# Antibody recognition of a bacterial DUF86 domain-containing protein

The target is a bacterial DUF86 domain-containing protein: MSEITRQKIFEKLQLLDGYLSNLKQLKKEIKSPEEFLEDFHLYGLAERYLQLSCQVVLDTLNLMIIEEACEKPEDNQEAVSILFRRKVISENLASGLEGMAGFRNILVHEYGEIDRKRVYQYLLEKLELFKDFKKEILNWLKNRSL

The starting antibody Fv, numbered sequentially along each chain, is: VH: QVQLQESGPGLVKPSETLSLTCTVSGFSGKRYVLHWVRQAPGKGLEWLGVILNKGIKDYNTPFTSRLTISVDTSKNQFSLKLSSVTAADTAVYYCARFIKKDDDHWGQGTLVTVSS VL: EIVLTQSPDFQSVTPKEKVTITCRASQSVGKNLHWYQQKPDQSPKLLIKHASTLDSGIPSRFSGSGSGTDFTLTINSLEAEDAATYYCQQLARVPFTFGQGTKLEIK

A model of the two together, with the target as the first chain:
């Protein structure tokens, strides 16, 4: 693995730390599902940081595909499947990342299609997934340092 | 009632850091949220960023590397720092509060000139 | 980023005429679009919130309409004091962008 690629991944994981810190704090500020659905500051910032967090995950997976000399995926969901089949990521992580590319695409391209109840559930349920992702990627980087 | 007042130096040298404070009152029982907006002479309004209490924040894309927004709720103060300024950063800077179910509030604005 | 495009950029208008200003969003903002008036050397003043709701104290000659991507600010029977620059802003998605502005002058 080139030192440039290692540094790129490490920088992405540092960005993810910042995004997760903001998402965790935002989660604490929400008093009810109704408040989230009504306050554009709450759902706007949640959508922004969830989009950025998903993008870090997807960009990192694509760098891992190249580094592992895997076949070219047709889309981001296939990138997850390939890395799982190649035993680069765990079954738990692959399962947890299912549908993330679709969710991220709605946040970026299909703003009129955003279901804010689904965004709220993602905020409640998926922050640990990003922490688990970071942990597995750091282990993958460590195993390739030699 | 909500009141907002910008303060800071009117003149900043190029390459230095522009620092502004927005002092707020009337936020009792209200969400601590503030936006920063600027307007270069003869130009339109440009949204800079937003911050909620406890420091949850985001910035407009061109400013992500140079802009820091912060809050000190114990002092009722929001702060803006813009690093490495050039003449293009000469503008009137506003702090403002936008809430869906509440009145809109703007400070009077403060002109910052970037000149040698 | 959601880009807001206003039309026209500039218009010279006669008192008592009807004036229409448009704002088009690059993506749907639902009804999260707001209109501001700004006179020289003043802070922006909110006119219309949530596409169509008149803000407190704003004259009834102002109205707003639209949803999704296409929005209109209307001034029924323009008055001389309405000479100003008008901005739309979306509050649906960060960054909370403004339109480029529409300047109205009195003939």
């Amino acid at each position: 693995m080139s030192e440039i690629t290692r540094q790129k991944i490490f920088e992405k994981l540092q960005l993810l730390d910042g995004y997760l810190s903001n998402l965790k704090q935002l989660k604490k500020e929400i008093k009810s599902p109704e408040e989230f659905l009504e306050d554009f500051h709450l759902y706007g910032l949640a959508e922004r940081y969830l989009q950025l967090s998903c993008q870090v995950v997807l960009d990192t997976l694509n760098l891992m595909i190249i580094e592992e000399a895997c076949e070219k995926p047709e889309d981001n969901q296939e990138a997850v499947s390939i890395l799982f089949r190649r035993k680069v990521i765990s079954e738990n992580l692959a399962s947890g990342l299912e549908g993330m590319a679709g969710f991220r695409n709605i946040l970026v391209h299909e703003y009129g299609e955003i279901d804010r109840k689904r965004v709220y559930q993602y905020l409640l349920e998926k922050l640990e997934l990003f922490k688990d992702f970071k942990k597995e990627i750091l282990n993958w980087l460590k195993n390739r340092s030699l | 009632q909500v009141q907002l007042q910008e303060s800071g130096p009117g003149l900043v040298k190029p390459s230095e850091t522009l620092s502004l404070t927005c002092t707020v009152s009337g936020f009792s029982g209200k969400r601590y949220v503030l936006h920063w907006v600027r307007q270069a002479p003869g130009k339109g309004l440009e949204w800079l960023g937003v911050i909620l209490n406890k420091g949850i924040k985001d910035y407009n894309t061109p400013f992500t590397s140079r802009l820091t927004i912060s809050v000190d709720t114990s002092k009722n103060q929001f702060s803006l720092k813009l690093s490495s300024v050039t003449a293009a950063d000469t503008a009137v800077y506003y702090c403002a509060r936008f809430i869906k179910k509440d009145d809109d509030h703007w400070g009077q604005g403060t002109l910052v000139t970037v000149s040698s | 980023e959601i880009v807001l495009t206003q039309s026209p950029d500039f218009q010279s208008v006669t008192p008592k005429e009807k004036v229409t200003i448009t704002c088009r969003a690059s993506q749907s903002v639902g009804k999260n679009l707001h209109w501001y008036q700004q006179k020289p050397d003043q802070s922006p003043k909110l006119l219309i919130k949530h596409a169509s709701t008149l803000d407190s104290g704003i004259p009834s000659r102002f109205s707003g309409s639209g949803s999704g991507t296409d929005f209109t600010l209307t001034i029924n029977s323009l008055e001389a004091e309405d000479a100003a620059t008008y901005y739309c802003q979306q509050l649906a998605r960060v960054p909370f962008t403004f339109g480029q502005g529409t300047k109205l002058e009195i003939k």

Every structure and binding outcome described here comes from computation, not experiment.

## The heavy-chain loops and the surface around target His41

The first mutant combines heavy-chain V50H, L52W and K54Y. In the starting design, which serves as the template until a mutant improves on it, Val50 grazes target His41 and Leu45, Leu52 rests against both, and Lys54 lies against target Gln25. Predicted affinity decreases sharply. No reliable pose emerges, though the bulky rings may crowd this surface.

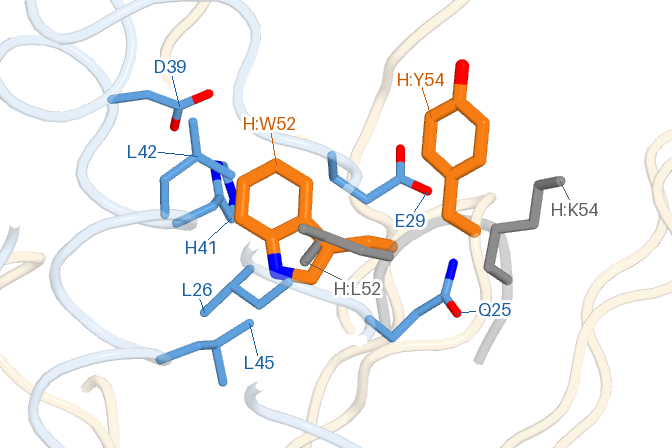
Heavy-chain L52W and K54Y are overlaid on the template's pose near target Gln25, His41 and Leu45, with old side chains gray, new ones orange and target residues blue. Throughout, dashed lines are the polar contacts of just the one model drawn; the text follows the consensus of the predictions, so the two can differ.

Heavy-chain R31I and I99M come with light-chain L91V. Arg31 forms salt bridges with target Glu35 and Asp39, Ile99 skims target His41, and Leu91 packs against target Phe40. This mutant is predicted to bind more weakly. Its placement is uncertain, so lost charge pairing and poorer packing are only possible causes.

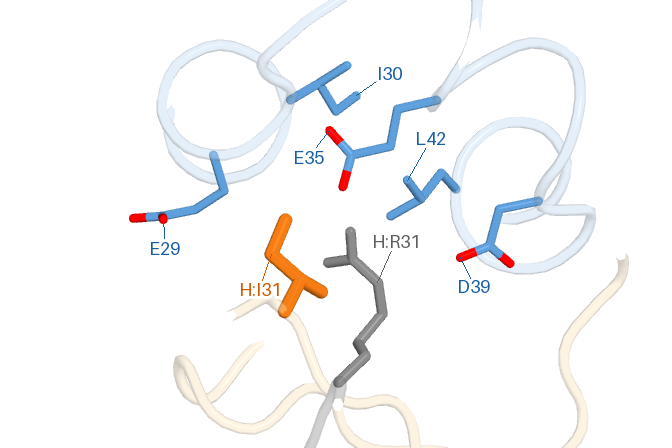
Heavy-chain R31I is shown with target Glu29, Glu35 and Asp39.

Heavy-chain H35N alters a CDR-H1 histidine that hydrogen-bonds to target His41. Predicted affinity decreases. Asparagine keeps the bond and packing even grows elsewhere, so the contacts do not explain the result.

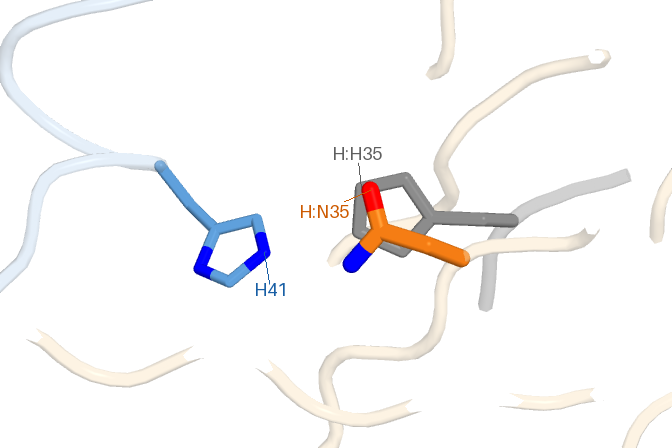
Heavy-chain H35N is shown beside target His41.

Heavy-chain G55N is joined by light-chain L91F and R93H. Gly55 brushes target Asn22, and Leu91 meets target Phe40. Arg93 lies against target Tyr111 and hydrogen-bonds to target Gln51 and the backbone of Leu107 and Val108. The combination is predicted to bind more weakly. There is no dependable pose, but histidine may be too short to replace arginine's bonds.

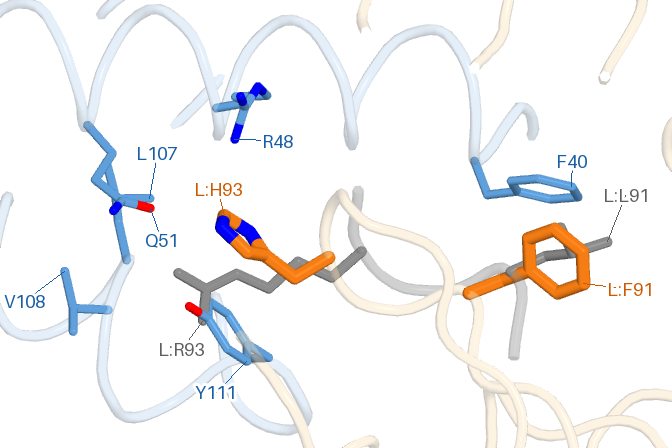
Light-chain R93H and L91F appear with target Phe40, Gln51, Leu107, Val108 and Tyr111.

Heavy-chain G55K gives a side chain to the CDR-H2 glycine beside target Asn22. Predicted affinity increases, and this mutant becomes the template. Lys55 hydrogen-bonds to target Ser21 and packs against Ser21 and Gln25, probably helping by extending the interface along this helix. The benefit may also be indirect, since heavy-chain Asp58 gains a hydrogen bond to target Tyr49, as does light-chain Asn32 to target Tyr111.

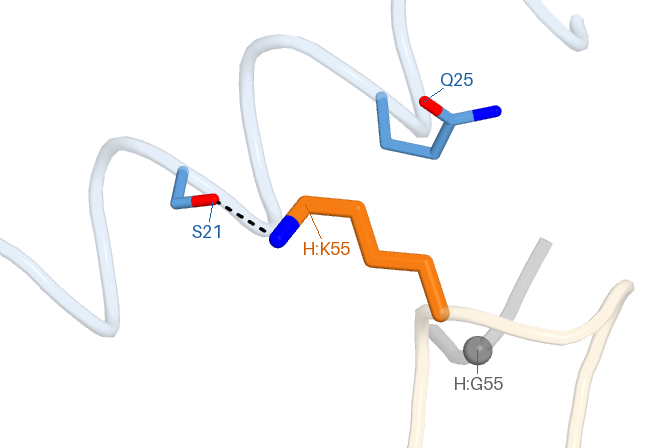
Heavy-chain G55K is shown with target Ser21 and Gln25.

## The contacts at target Arg48, Glu29 and Tyr111

Heavy-chain D58Q accompanies light-chain A92L and V94F. Asp58 forms a salt bridge with target Arg48 and bonds to Tyr49, while Ala92 rests on target Tyr111 and Val94 on Arg48. The mutant is predicted to bind more weakly than the template. Phe94 settles against target Gly44 and Leu45, but Gln58 and Leu92 make only marginal contact, and light-chain Asn32 loses its bonds to target Tyr43 and Tyr111. Removing the charge opposite Arg48 plausibly contributes.

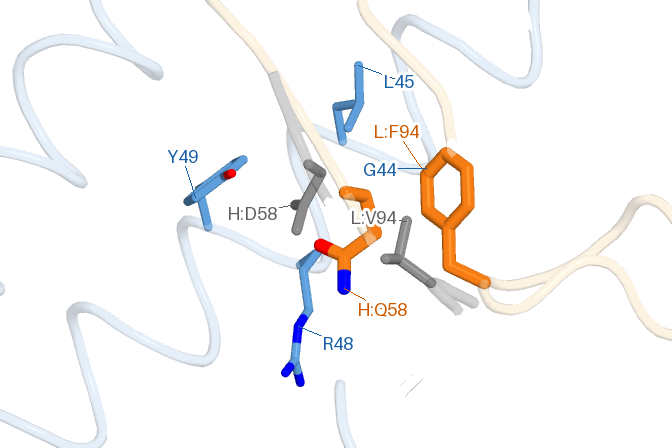
Heavy-chain D58Q and light-chain V94F appear with target Gly44, Leu45, Arg48 and Tyr49.

Heavy-chain N53S shortens a CDR-H2 residue that both packs against and hydrogen-bonds to target Glu29. Predicted affinity decreases. Serine retains the bond without the packing, and heavy-chain Arg31 loses its salt bridge to target Asp39. Other packing is gained, so the cost may reflect shifts among neighboring residues more than side-chain length itself.

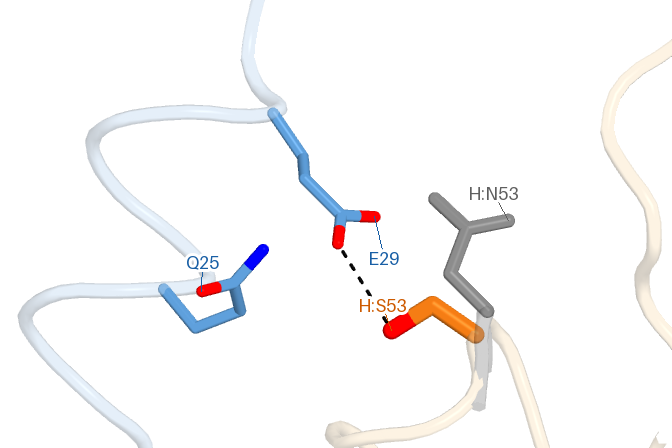
Heavy-chain N53S is shown with target Gln25 and Glu29.

Light-chain N32D, L91H and R93S change the residues that engage, respectively, target Tyr43 and Tyr111, Phe40, and the backbone of Leu107 and Val108. This mutant is predicted to bind far more weakly. Asp32 gains a salt bridge to target Arg116 but loses the bond to Tyr111, His91 stays against Phe40, and Ser93 makes no lasting contact. The new charge pair apparently cannot offset the lost hydrogen bonds or a more polar neighbor for Phe40.

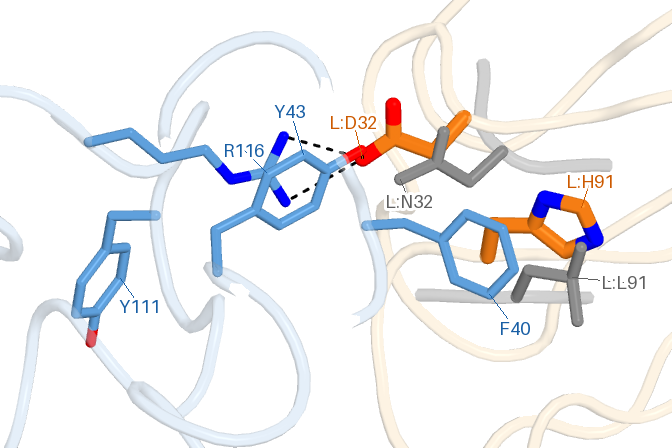
Light-chain N32D and L91H appear with target Phe40, Tyr43, Tyr111 and Arg116.

Heavy-chain R31S, D58E and F98W touch all three heavy-chain CDRs. In this template Arg31 pairs with target Glu29, Glu35 and Asp39, Asp58 holds target Arg48 and Tyr49, and Phe98 lies against target Phe40. Predicted affinity increases, and all three mutations are carried forward. Ser31 has no steady partner, while Glu58 and Trp98 keep their predecessors' contacts. The longer acid or broader ring may fit better, though neither is tested alone. The Arg31 salt bridges appear dispensable in this setting.

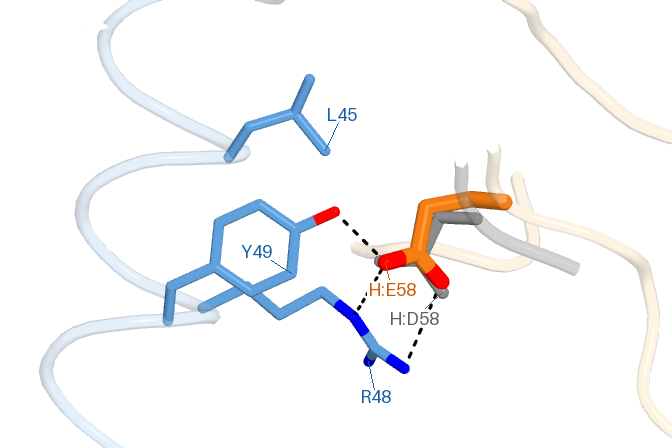
Heavy-chain D58E is shown with target Leu45, Arg48 and Tyr49.

Light-chain N32V, L91F and R93S again replace the partners of target Tyr43 and Tyr111, Phe40, and the Leu107 and Val108 backbone. Predicted affinity decreases greatly. Phe91 still meets Phe40, but Val32 merely brushes target Arg116 and Ser93 disengages. Lost hydrogen bonds are a likely cause, since valine's side chain cannot form them and serine lacks arginine's reach.

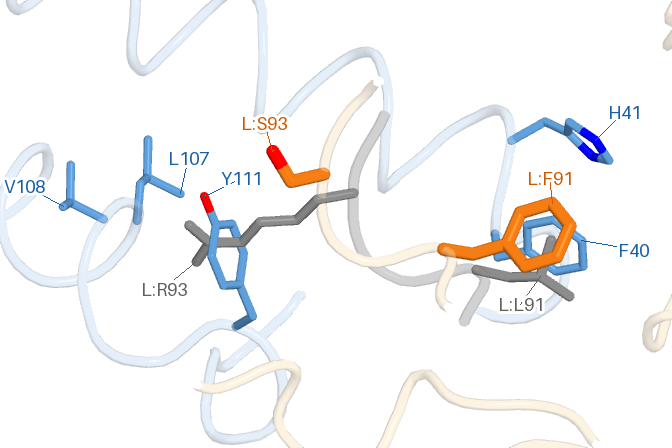
Light-chain R93S and L91F appear with target Phe40, Leu107, Val108 and Tyr111.

## The charged patches facing CDR-H3 and CDR-H2

Heavy-chain K100Y replaces a CDR-H3 lysine that lies against target Glu38. The mutant is predicted to bind more weakly. Tyr100 hydrogen-bonds to Glu38 and packs against it and target Asp39, yet light-chain Asn32 loses its bond to target Tyr111 and light-chain Arg93 its packing against target Val108. Accommodating the ring may disturb the light chain's fit.

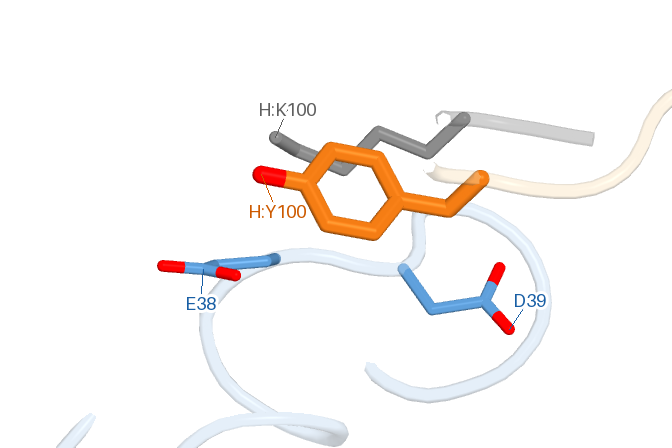
Heavy-chain K100Y is shown with target Glu38 and Asp39.

Heavy-chain E58V and K100E are combined with light-chain L91I. The original residues contact target Arg48 and Tyr49, Glu38, and Phe40, respectively. Predicted affinity decreases steeply. The complex cannot be modelled with confidence, but valine cannot pair with Arg48, and a glutamate near Glu38 would be expected to repel it.

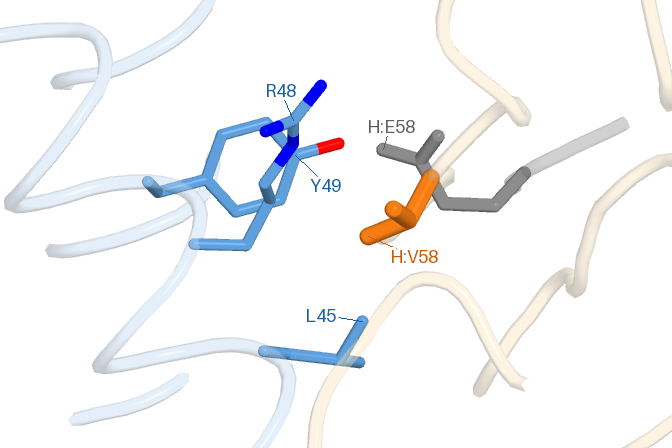
Heavy-chain E58V appears with target Leu45, Arg48 and Tyr49.

Heavy-chain N53Q lengthens the amide side chain that meets target Glu29. Predicted affinity is essentially unchanged, and the template keeps Asn53. Glutamine reproduces both the hydrogen bond and the packing, which probably accounts for the tie.

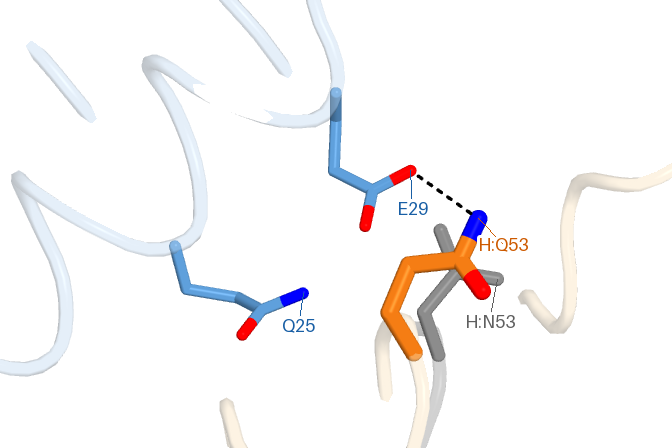
Heavy-chain N53Q is shown with target Gln25 and Glu29.

## The Phe40 patch and the rim of the interface

Heavy-chain E58R comes with light-chain S28Y and F96I. Glu58 pairs with target Arg48, Ser28 skims target Tyr111 and Gly112, and Phe96 packs against target Phe40. This mutant is predicted to bind much more weakly. No trustworthy pose is available, though an arginine facing Arg48 and the loss of a ring beside Phe40 are both plausible liabilities.

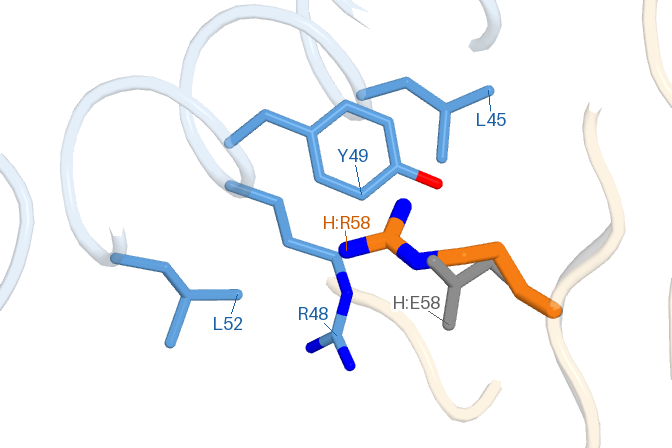
Heavy-chain E58R is overlaid on the template's pose near target Leu45, Arg48 and Tyr49.

Heavy-chain V33I joins light-chain S28R and L91Y. Val33 rests on target His41, Ser28 borders target Tyr111 and Gly112, and Leu91 meets target Phe40. Predicted affinity decreases sharply. Ile33 and Tyr91 keep the same partners, and Arg28 adds a salt bridge to target Glu113. However, light-chain Asn32, Ala92 and Arg93 lose contacts with target Tyr111 or Val108, suggesting that the larger residues displace the light-chain loops.

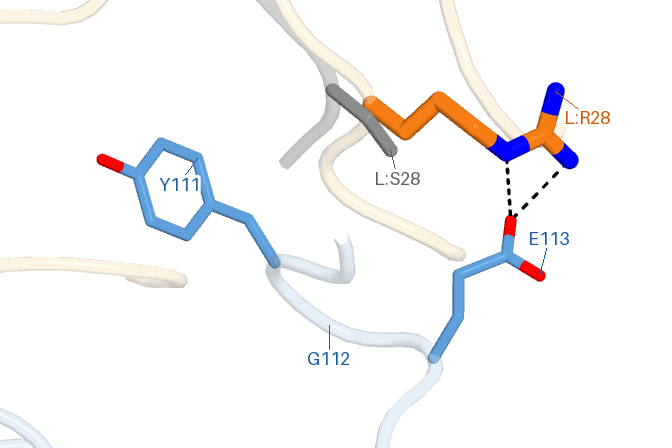
Light-chain S28R is shown with target Tyr111, Gly112 and Glu113.

Light-chain G30Y, L91F and V94Y place rings where Gly30 grazes target Tyr111, Leu91 meets target Phe40 and Val94 lies against target Arg48. The mutant is predicted to bind far more weakly. Tyr30 reaches target Gly112 and Glu113, Phe91 retains Phe40, and Tyr94 covers target Gly44, Leu45 and Arg48. Light-chain Asn32 and Ala92 again let go of Tyr111, so the added bulk may spoil the existing fit.

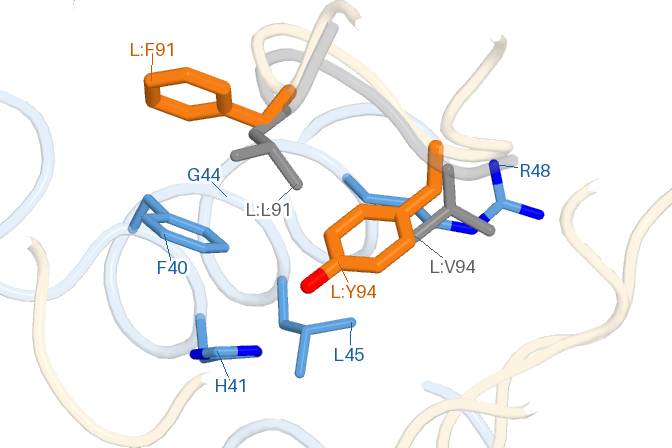
Light-chain V94Y and L91F appear with target Phe40, Gly44, Leu45 and Arg48.

Heavy-chain N53G, K55S and K100S shorten the residues that contact target Glu29, Ser21 and Glu38, respectively. This mutant is predicted to bind more tightly and becomes the template. Gly53 and Ser55 make only glancing contact, but Ser100 hydrogen-bonds to the backbone of Glu38. Heavy-chain Lys101 gains a salt bridge to Glu38, and heavy-chain Leu52 packs against Glu29. Smaller residues may let their neighbors settle closer, offsetting the lost Lys55 contacts, though no single mutation can be credited.

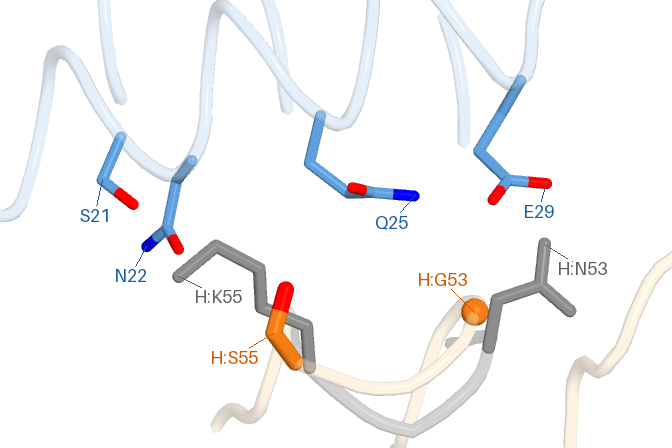
Heavy-chain K55S and N53G are shown with target Ser21, Asn22, Gln25 and Glu29.

## The interface as a whole

The best design carries heavy-chain R31S, N53G, G55S, D58E, F98W and K100S with an unchanged light chain, and it is predicted to bind far more tightly than the starting Fv.

Its sequence is: VH: QVQLQESGPGLVKPSETLSLTCTVSGFSGKSYVLHWVRQAPGKGLEWLGVILGKSIKEYNTPFTSRLTISVDTSKNQFSLKLSSVTAADTAVYYCARWISKDDDHWGQGTLVTVSS VL: EIVLTQSPDFQSVTPKEKVTITCRASQSVGKNLHWYQQKPDQSPKLLIKHASTLDSGIPSRFSGSGSGTDFTLTINSLEAEDAATYYCQQLARVPFTFGQGTKLEIK

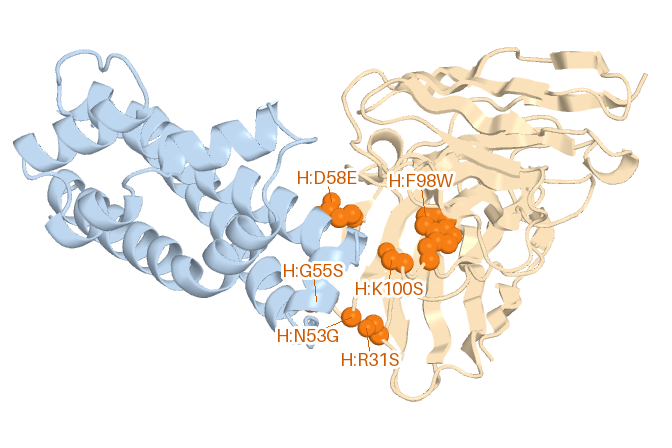
The final complex is shown with the target pale blue, the binder pale orange and the side chains that differ from the start as orange spheres.

The predictions favor a hydrophobic cradle for target Phe40, made of heavy-chain Trp98 and light-chain Leu91 and Phe96, with heavy-chain Val33, His35 and Leu52 around target His41. On one flank, they favor an acid at heavy-chain position 58 for target Arg48 and Tyr49, beside the nonpolar heavy-chain Ile56. On the other, they favor an amide at light-chain Asn32 for target Tyr43 and Tyr111, and the long hydrogen-bond donor of light-chain Arg93 for the target backbone at Leu107 and Val108. Small residues at heavy-chain positions 53, 55 and 100 do well as a set, with heavy-chain Lys101 pairing with target Glu38.

The predictions disfavor mutants that remove the acid at heavy-chain position 58, shorten light-chain Arg93 or add bulk to the light-chain loops. Every mutant that replaces light-chain Leu91 also fares worse, although all these changes occur only alongside others. New salt bridges at the rim do not rescue mutants that loosen the hold on target Tyr111, so preserving that fit appears more valuable than adding contacts.